Antibody edits at the interface with C3MJB8

The target, UniProt protein C3MJB8: MRIKNKIKKRIIELIELAYITARKGDLELAREYIKLAEMYSRKGRIKIPLKYKRMFCRKCYTPLITGVTERRRIRSKILIRTCLICNWQRRYVLSRNKGSNKEN

The starting antibody Fv: VH: EVQLLESGGDLVQPGGSLRLSCAASGFTFDDHAMSWVRQAPGKGLEWVSWISGSGYTTEYADSVKGRFTISRDNSQNTLYLQMNSLRVEDTAVYICAREDYDFWSGKYYFDHWGQGTLVTVSS VL: DIQMTQSPSSLSASVGDRVTITCRASQSIRSSLAWFQQKPGKAPKSLIYAASSRQSKVPTQFSGSGSGTDFTLTISSLQPEDFATYYCQQSYSTPDTFGGGTKVEIK

This is the structural model for those sequences.
Amino acid sequence: MRIKNKIKKRIIELIELAYITARKGDLELAREYIKLAEMYSRKGRIKIPLKYKRMFCRKCYTPLITGVTERRRIRSKILIRTCLICNWQRRYVLSRNKGSNKEN
Amino acid sequence: EVQLLESGGDLVQPGGSLRLSCAASGFTFDDHAMSWVRQAPGKGLEWVSWISGSGYTTEYADSVKGRFTISRDNSQNTLYLQMNSLRVEDTAVYICAREDYDFWSGKYYFDHWGQGTLVTVSS
Amino acid sequence: DIQMTQSPSSLSASVGDRVTITCRASQSIRSSLAWFQQKPGKAPKSLIYAASSRQSKVPTQFSGSGSGTDFTLTISSLQPEDFATYYCQQSYSTPDTFGGGTKVEIK
Repeated sequence: MRIKNKIKKRIIELIELAYITARKGDLELAREYIKLAEMYSRKGRIKIPLKYKRMFCRKCYTPLITGVTERRRIRSKILIRTCLICNWQRRYVLSRNKGSNKEN
Repeated sequence: EVQLLESGGDLVQPGGSLRLSCAASGFTFDDHAMSWVRQAPGKGLEWVSWISGSGYTTEYADSVKGRFTISRDNSQNTLYLQMNSLRVEDTAVYICAREDYDFWSGKYYFDHWGQGTLVTVSS
Repeated sequence: DIQMTQSPSSLSASVGDRVTITCRASQSIRSSLAWFQQKPGKAPKSLIYAASSRQSKVPTQFSGSGSGTDFTLTISSLQPEDFATYYCQQSYSTPDTFGGGTKVEIK
């Protein structure tokens, strides 16, 4: 229990650090932090919270910074996020209720 | 309703120390990153420091790096700014600001501000 | 650092006037620009984020436009409560930086 909390803290720290590192321009180091966070998640069997899962490209592990490493387009209540590094796309359908999103 | 209330501003001498607090209520505190922003008398605004919702990562303006420490206690819903080695140019109203995120635009922005607490650094 | 140049620094206007305030960034900030209002001795009040998205409960006379380097806050019909100082802020690059402010005064 306490070991899982420490591992979860480390996962979150690494993803936050990756985002900061990517904003400073070092995408290679940022991707290494994400890969390490993913390793801790797999080995510890700890799910990465959705907020943090949405912070990086699931294909190339680049942190997603709107207007820098990702592009966003909205069409008919569908959000399309495109990673500008590897061109991977994800689509999100927003509900009619405020603050609700569906993952595809 | 979201409320942010700063306290701890005072008159201090150059080289002195001061700890500011920002009491938060009306929202889930650890879901939001927070910043300190300051406004010198008759001047515009200057960003001072930022802390993530988790409290695990921080950033500082160059003008305060090494002298100021931002922290938070998520169990007490309180944001802090420890200010050491204060200078006359640190004189300002210090304001805490809540950050929010719009998933549609992918943008972070300040959506709520406190009223501020005055710090005066003077001999 | 990204410099934000705000103009005019002050203006005088009457209730009902259309007011336009501009903000220019020293490099592209795409749409990462916010506007907020501040009255003396009061907390700042956020108005616009992402260049044109109005915050909840912000009156409809406030609108924002622009992208890249040039941005505008428009108050379509000035109300008595709108006399204040207005600031722009970029959040594209750390550190966040602010315009110098525009004071809107009673003519």

The site spans a helical face, including target E16, I20, R23 and K24, a loop at target I65 to V68, and strands bearing target R72, I74, L79 and Y92. Numbering is sequential along each chain, with no antibody scheme. All structures and binding effects here come from computation rather than experiment. Each candidate is built on and compared with the template, the best design so far.

What follows from heavy-chain F103Q+K107Q, when the phenylalanine rests against target R54, L79, R81, Y92 and N101, and the lysine grazes target T66? The candidate greatly underperforms in silico. Heavy-chain Q103 keeps a backbone hydrogen bond to target R72 and bonds to target R54 and E103, but the packing disappears and the antibody shifts. Heavy-chain Q107 still grazes target T66. Losing the aromatic ring is the likelier cause, though neither edit is tested alone.

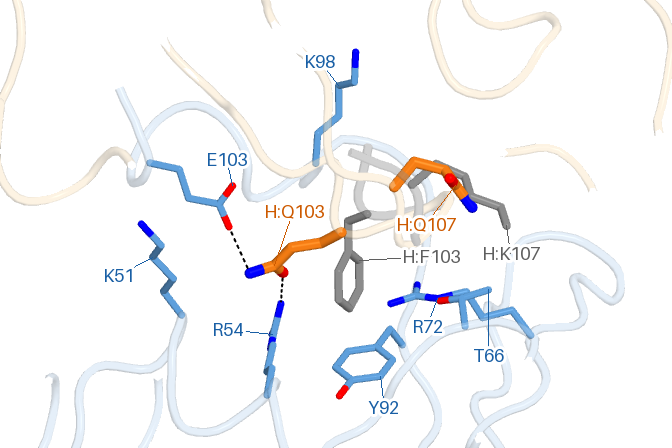
Heavy-chain F103Q+K107Q, with old side chains gray, new ones orange, and target residues including R54, T66, R72 and Y92 blue. The close-ups each come from a single predicted structure, whose polar contacts are dashed; the discussion ignores those that don't recur across predictions.

How does heavy-chain E59V+W104F fare, given that the glutamate skims target I20 and K24, while the tryptophan lies against target I74, K77, L79 and L94? The pair is predicted to be harmless but no help, so the template stays. The valine skims target I20, and the smaller ring retains only target I74. New packing elsewhere, against target R72 and Y19, may compensate.

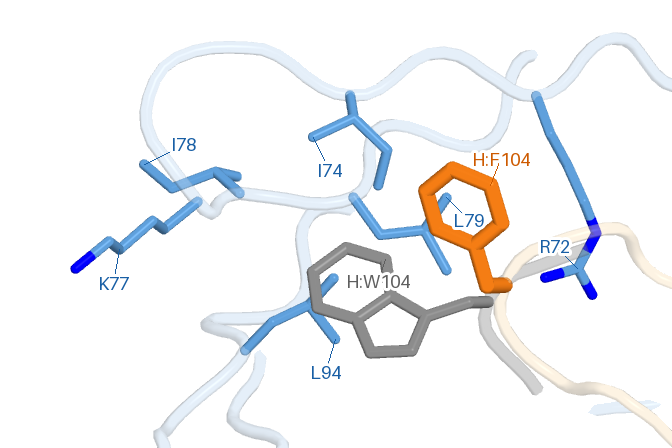
Heavy-chain W104F with target I74, K77, L79 and L94.

Heavy-chain S52 hydrogen-bonds to target E16, and heavy-chain K107 brushes target T66, so what does S52N+K107H do? It is expected to reduce affinity sharply and is dropped. The antibody cannot be placed reliably, leaving its new contacts unknown. Asparagine may fit poorly where a small hydroxyl meets the carboxylate, but the histidine could also contribute.

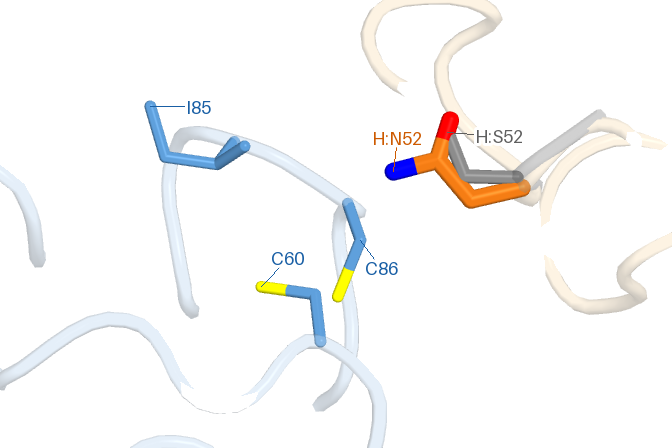
Heavy-chain S52N, with the old binder laid onto the new pose, near target C60, I85 and C86.

What about heavy-chain S105Q+K107Y, where both old residues lightly touch target T66 and the serine also grazes target R72? This candidate outperforms the template in silico and replaces it. The glutamine keeps the same faint contacts, and the tyrosine makes no lasting one. Elsewhere, heavy-chain E59 gains a salt bridge to target K24, and heavy-chain Y108 settles against target Y19. The benefit may be indirect, through the shape of the edited loop, and cannot be assigned to either edit.

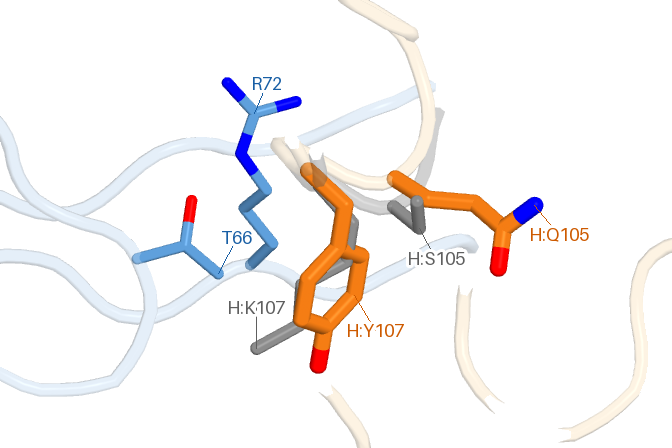
Heavy-chain S105Q+K107Y with target T66 and R72.

Does light-chain D96F matter, when the aspartate has no stable contact with the target? Predicted binding is about the same, and the template stands. The ring just reaches target R23. That arginine gains a salt bridge to heavy-chain E59 but loses its hydrogen bond to the light-chain Y92 backbone, so gains and losses may cancel.

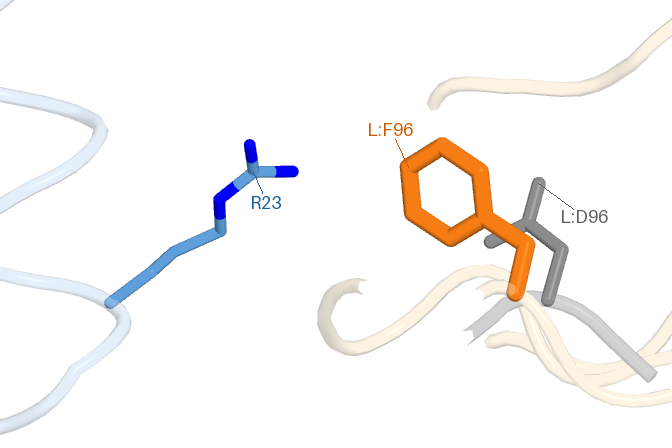
Light-chain D96F with target R23.

And if light-chain D96H replaces the same unengaged aspartate? Expected affinity hardly moves, and the edit is not kept. Histidine finds no steady partner either. Contacts gained elsewhere, including a salt bridge from heavy-chain D102 to target K102, bring no evident benefit.

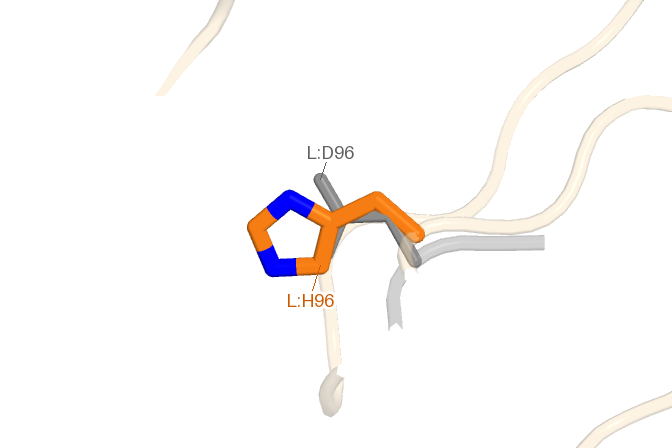
Light-chain D96H, with no target residue close enough to draw.

Heavy-chain Q105 makes only glancing contact with target T66 and R72, so how does Q105Y compare? It is predicted to weaken binding, and glutamine stays. The tyrosine packs against target I74, while light-chain Y92 loses its backbone bond to target R23. The rigid ring may nudge the antibody out of its preferred fit, though the contacts do not clearly explain the loss.

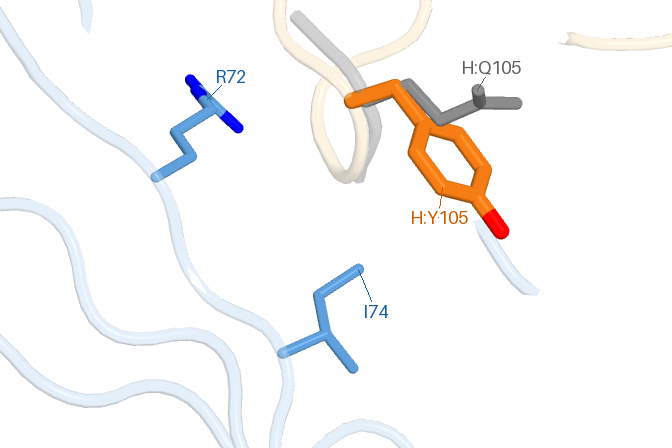
Heavy-chain Q105Y with target R72 and I74.

What does light-chain D96Y do in place of the aspartate that lacks a target partner? It is predicted to be slightly helpful and joins the template. The tyrosine only brushes target R23, while heavy-chain Y107 now rests on target T66. Since phenylalanine and histidine change little, removing the charge or adding a ring seems insufficient. The hydroxyl-bearing ring may subtly position neighboring loops.

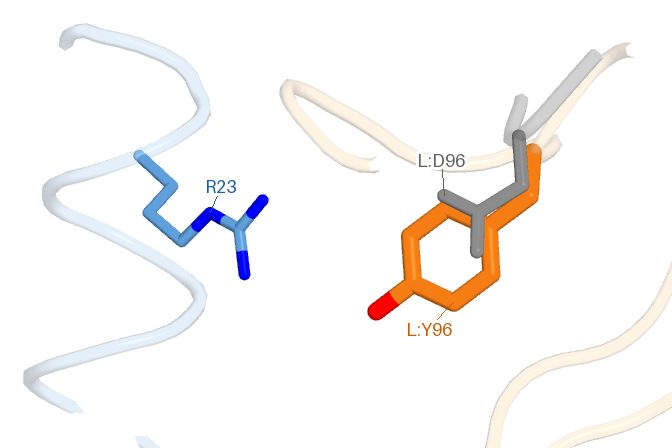
Light-chain D96Y with target R23.

Light-chain S32 has no persistent target contact, so what comes of S32Q? The candidate performs about like the template in silico and is set aside. The glutamine grazes target T66, probably too lightly to matter, and light-chain Y92 loses its packing against target V68.

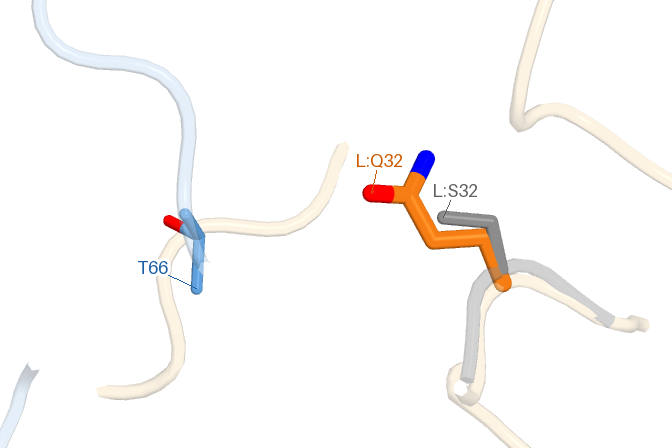
Light-chain S32Q with target T66.

What is the effect of heavy-chain W50L, when the tryptophan only skims target I20? The edit is predicted to be harmful and is discarded. Leucine makes no steady contact, and packing is lost between heavy-chain T57 and target E16, heavy-chain Y107 and target T66, and heavy-chain Y108 and target Y19. The large ring probably braces residues that do touch the target.

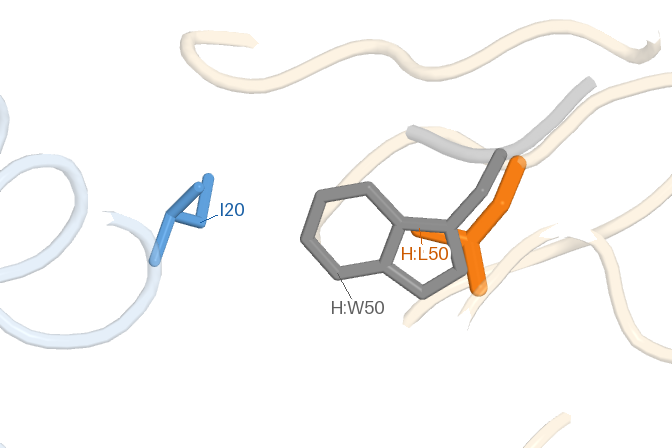
Heavy-chain W50L with target I20.

How does light-chain S32W fare, replacing the serine that has no steady hold on the target? It is expected to enhance affinity, and this candidate becomes the template. The tryptophan lies against target I65 and T66 and hydrogen-bonds to the latter's backbone. Its broad ring and NH donor appear to suit this loop, covering surface that serine and glutamine do not.

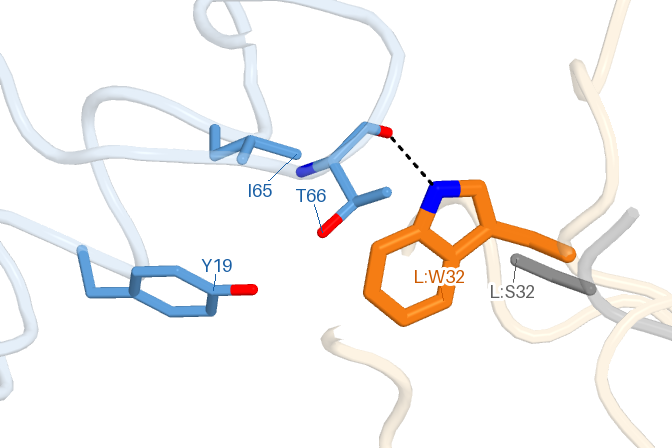
Light-chain S32W with target Y19, I65 and T66.

Heavy-chain E59 packs against target I20 and forms a salt bridge with target K24, which light-chain T94 now grazes, so what does heavy-chain E59W + light-chain T94E do? The pair underperforms in silico and is not carried forward. The tryptophan keeps the packing but cannot form the salt bridge, and the new glutamate only brushes target K24. Light-chain R30 also stops packing against target G67. The lost charge pair is a plausible cause, although the edits are not separated and the earlier valine-containing pair was tolerated before that bridge formed.

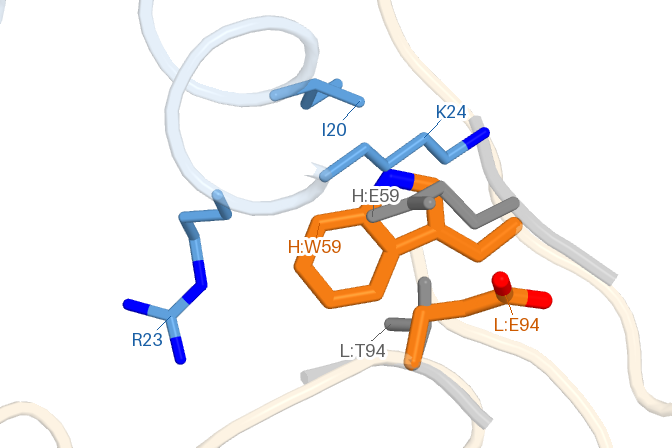
Heavy-chain E59W + light-chain T94E with target I20, R23 and K24.

What happens with heavy-chain T57R, when the threonine hydrogen-bonds to target E16 and packs against it and target I20? Binding is predicted to weaken, so threonine remains. Arginine lies along target E16, L17 and I20 but loses the hydrogen bond and forms no salt bridge despite its opposite charge. It is probably too long to meet the carboxylate as the short hydroxyl does.

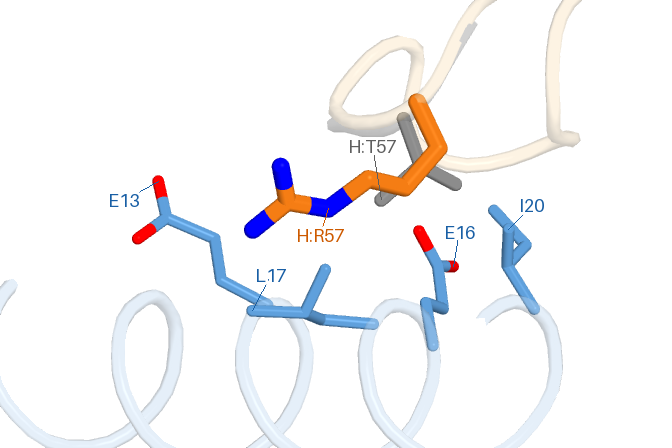
Heavy-chain T57R with target E13, E16, L17 and I20.

How does heavy-chain S54R+Y56N compare, given that the serine hydrogen-bonds to target E16 and the tyrosine covers target K9, I12 and E13? It is expected to reduce affinity, and the template holds. The arginine packs against target I12 and Y52 but gives up the hydrogen bond and sits near the positive target K8. The asparagine keeps only target K9 and E13. The missing bond, charge repulsion and lost ring may each contribute.

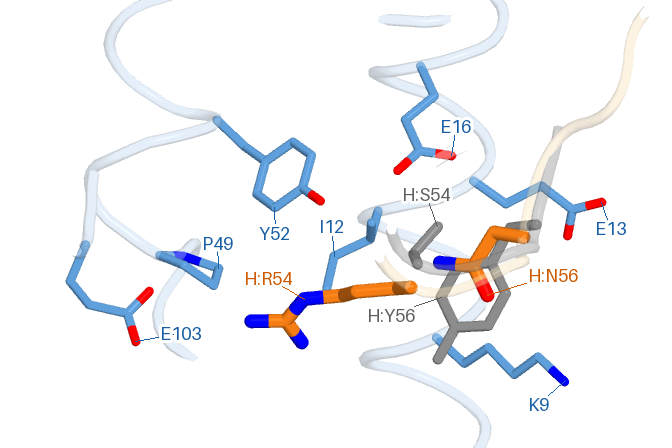
Heavy-chain S54R+Y56N with target K9, I12, E13, E16 and Y52.

The best design carries heavy-chain S105Q+K107Y and light-chain S32W+D96Y, and it far outperforms the start in silico, with a confidently modelled interface.

Its sequence: VH: EVQLLESGGDLVQPGGSLRLSCAASGFTFDDHAMSWVRQAPGKGLEWVSWISGSGYTTEYADSVKGRFTISRDNSQNTLYLQMNSLRVEDTAVYICAREDYDFWQGYYYFDHWGQGTLVTVSS VL: DIQMTQSPSSLSASVGDRVTITCRASQSIRSWLAWFQQKPGKAPKSLIYAASSRQSKVPTQFSGSGSGTDFTLTISSLQPEDFATYYCQQSYSTPYTFGGGTKVEIK

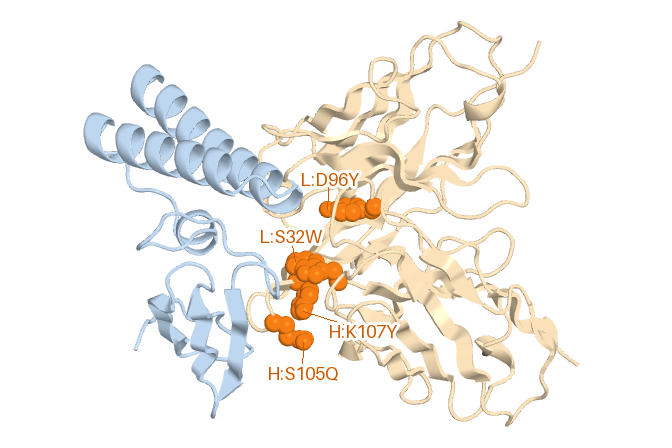
The final complex, with the target pale blue, the binder pale orange, and side chains that differ from the start as orange spheres.

On the helical face, the predictions favor small hydroxyl side chains at heavy-chain 52, 54 and 57, all bonding to target E16. Around them, heavy-chain Y56 and Y108 supply aromatic packing, and heavy-chain E59 pairs with target K24. Over the strands, heavy-chain Y101 bonds to target R72, and aromatic rings are favored at heavy-chain 103 and 104, with a smaller ring apparently tolerated at 104. At the target loop, the preference is for tryptophan at light-chain 32, alongside contacts from light-chain R30 and Y92.

Positions with little direct contact also count: the predictions favor heavy-chain W50, heavy-chain Q105 together with Y107, and, slightly, light-chain Y96. They argue against larger replacements for the hydroxyls around target E16, tyrosine at heavy-chain 105, and edit pairs that remove the heavy-chain F103 ring or the salt bridge to target K24.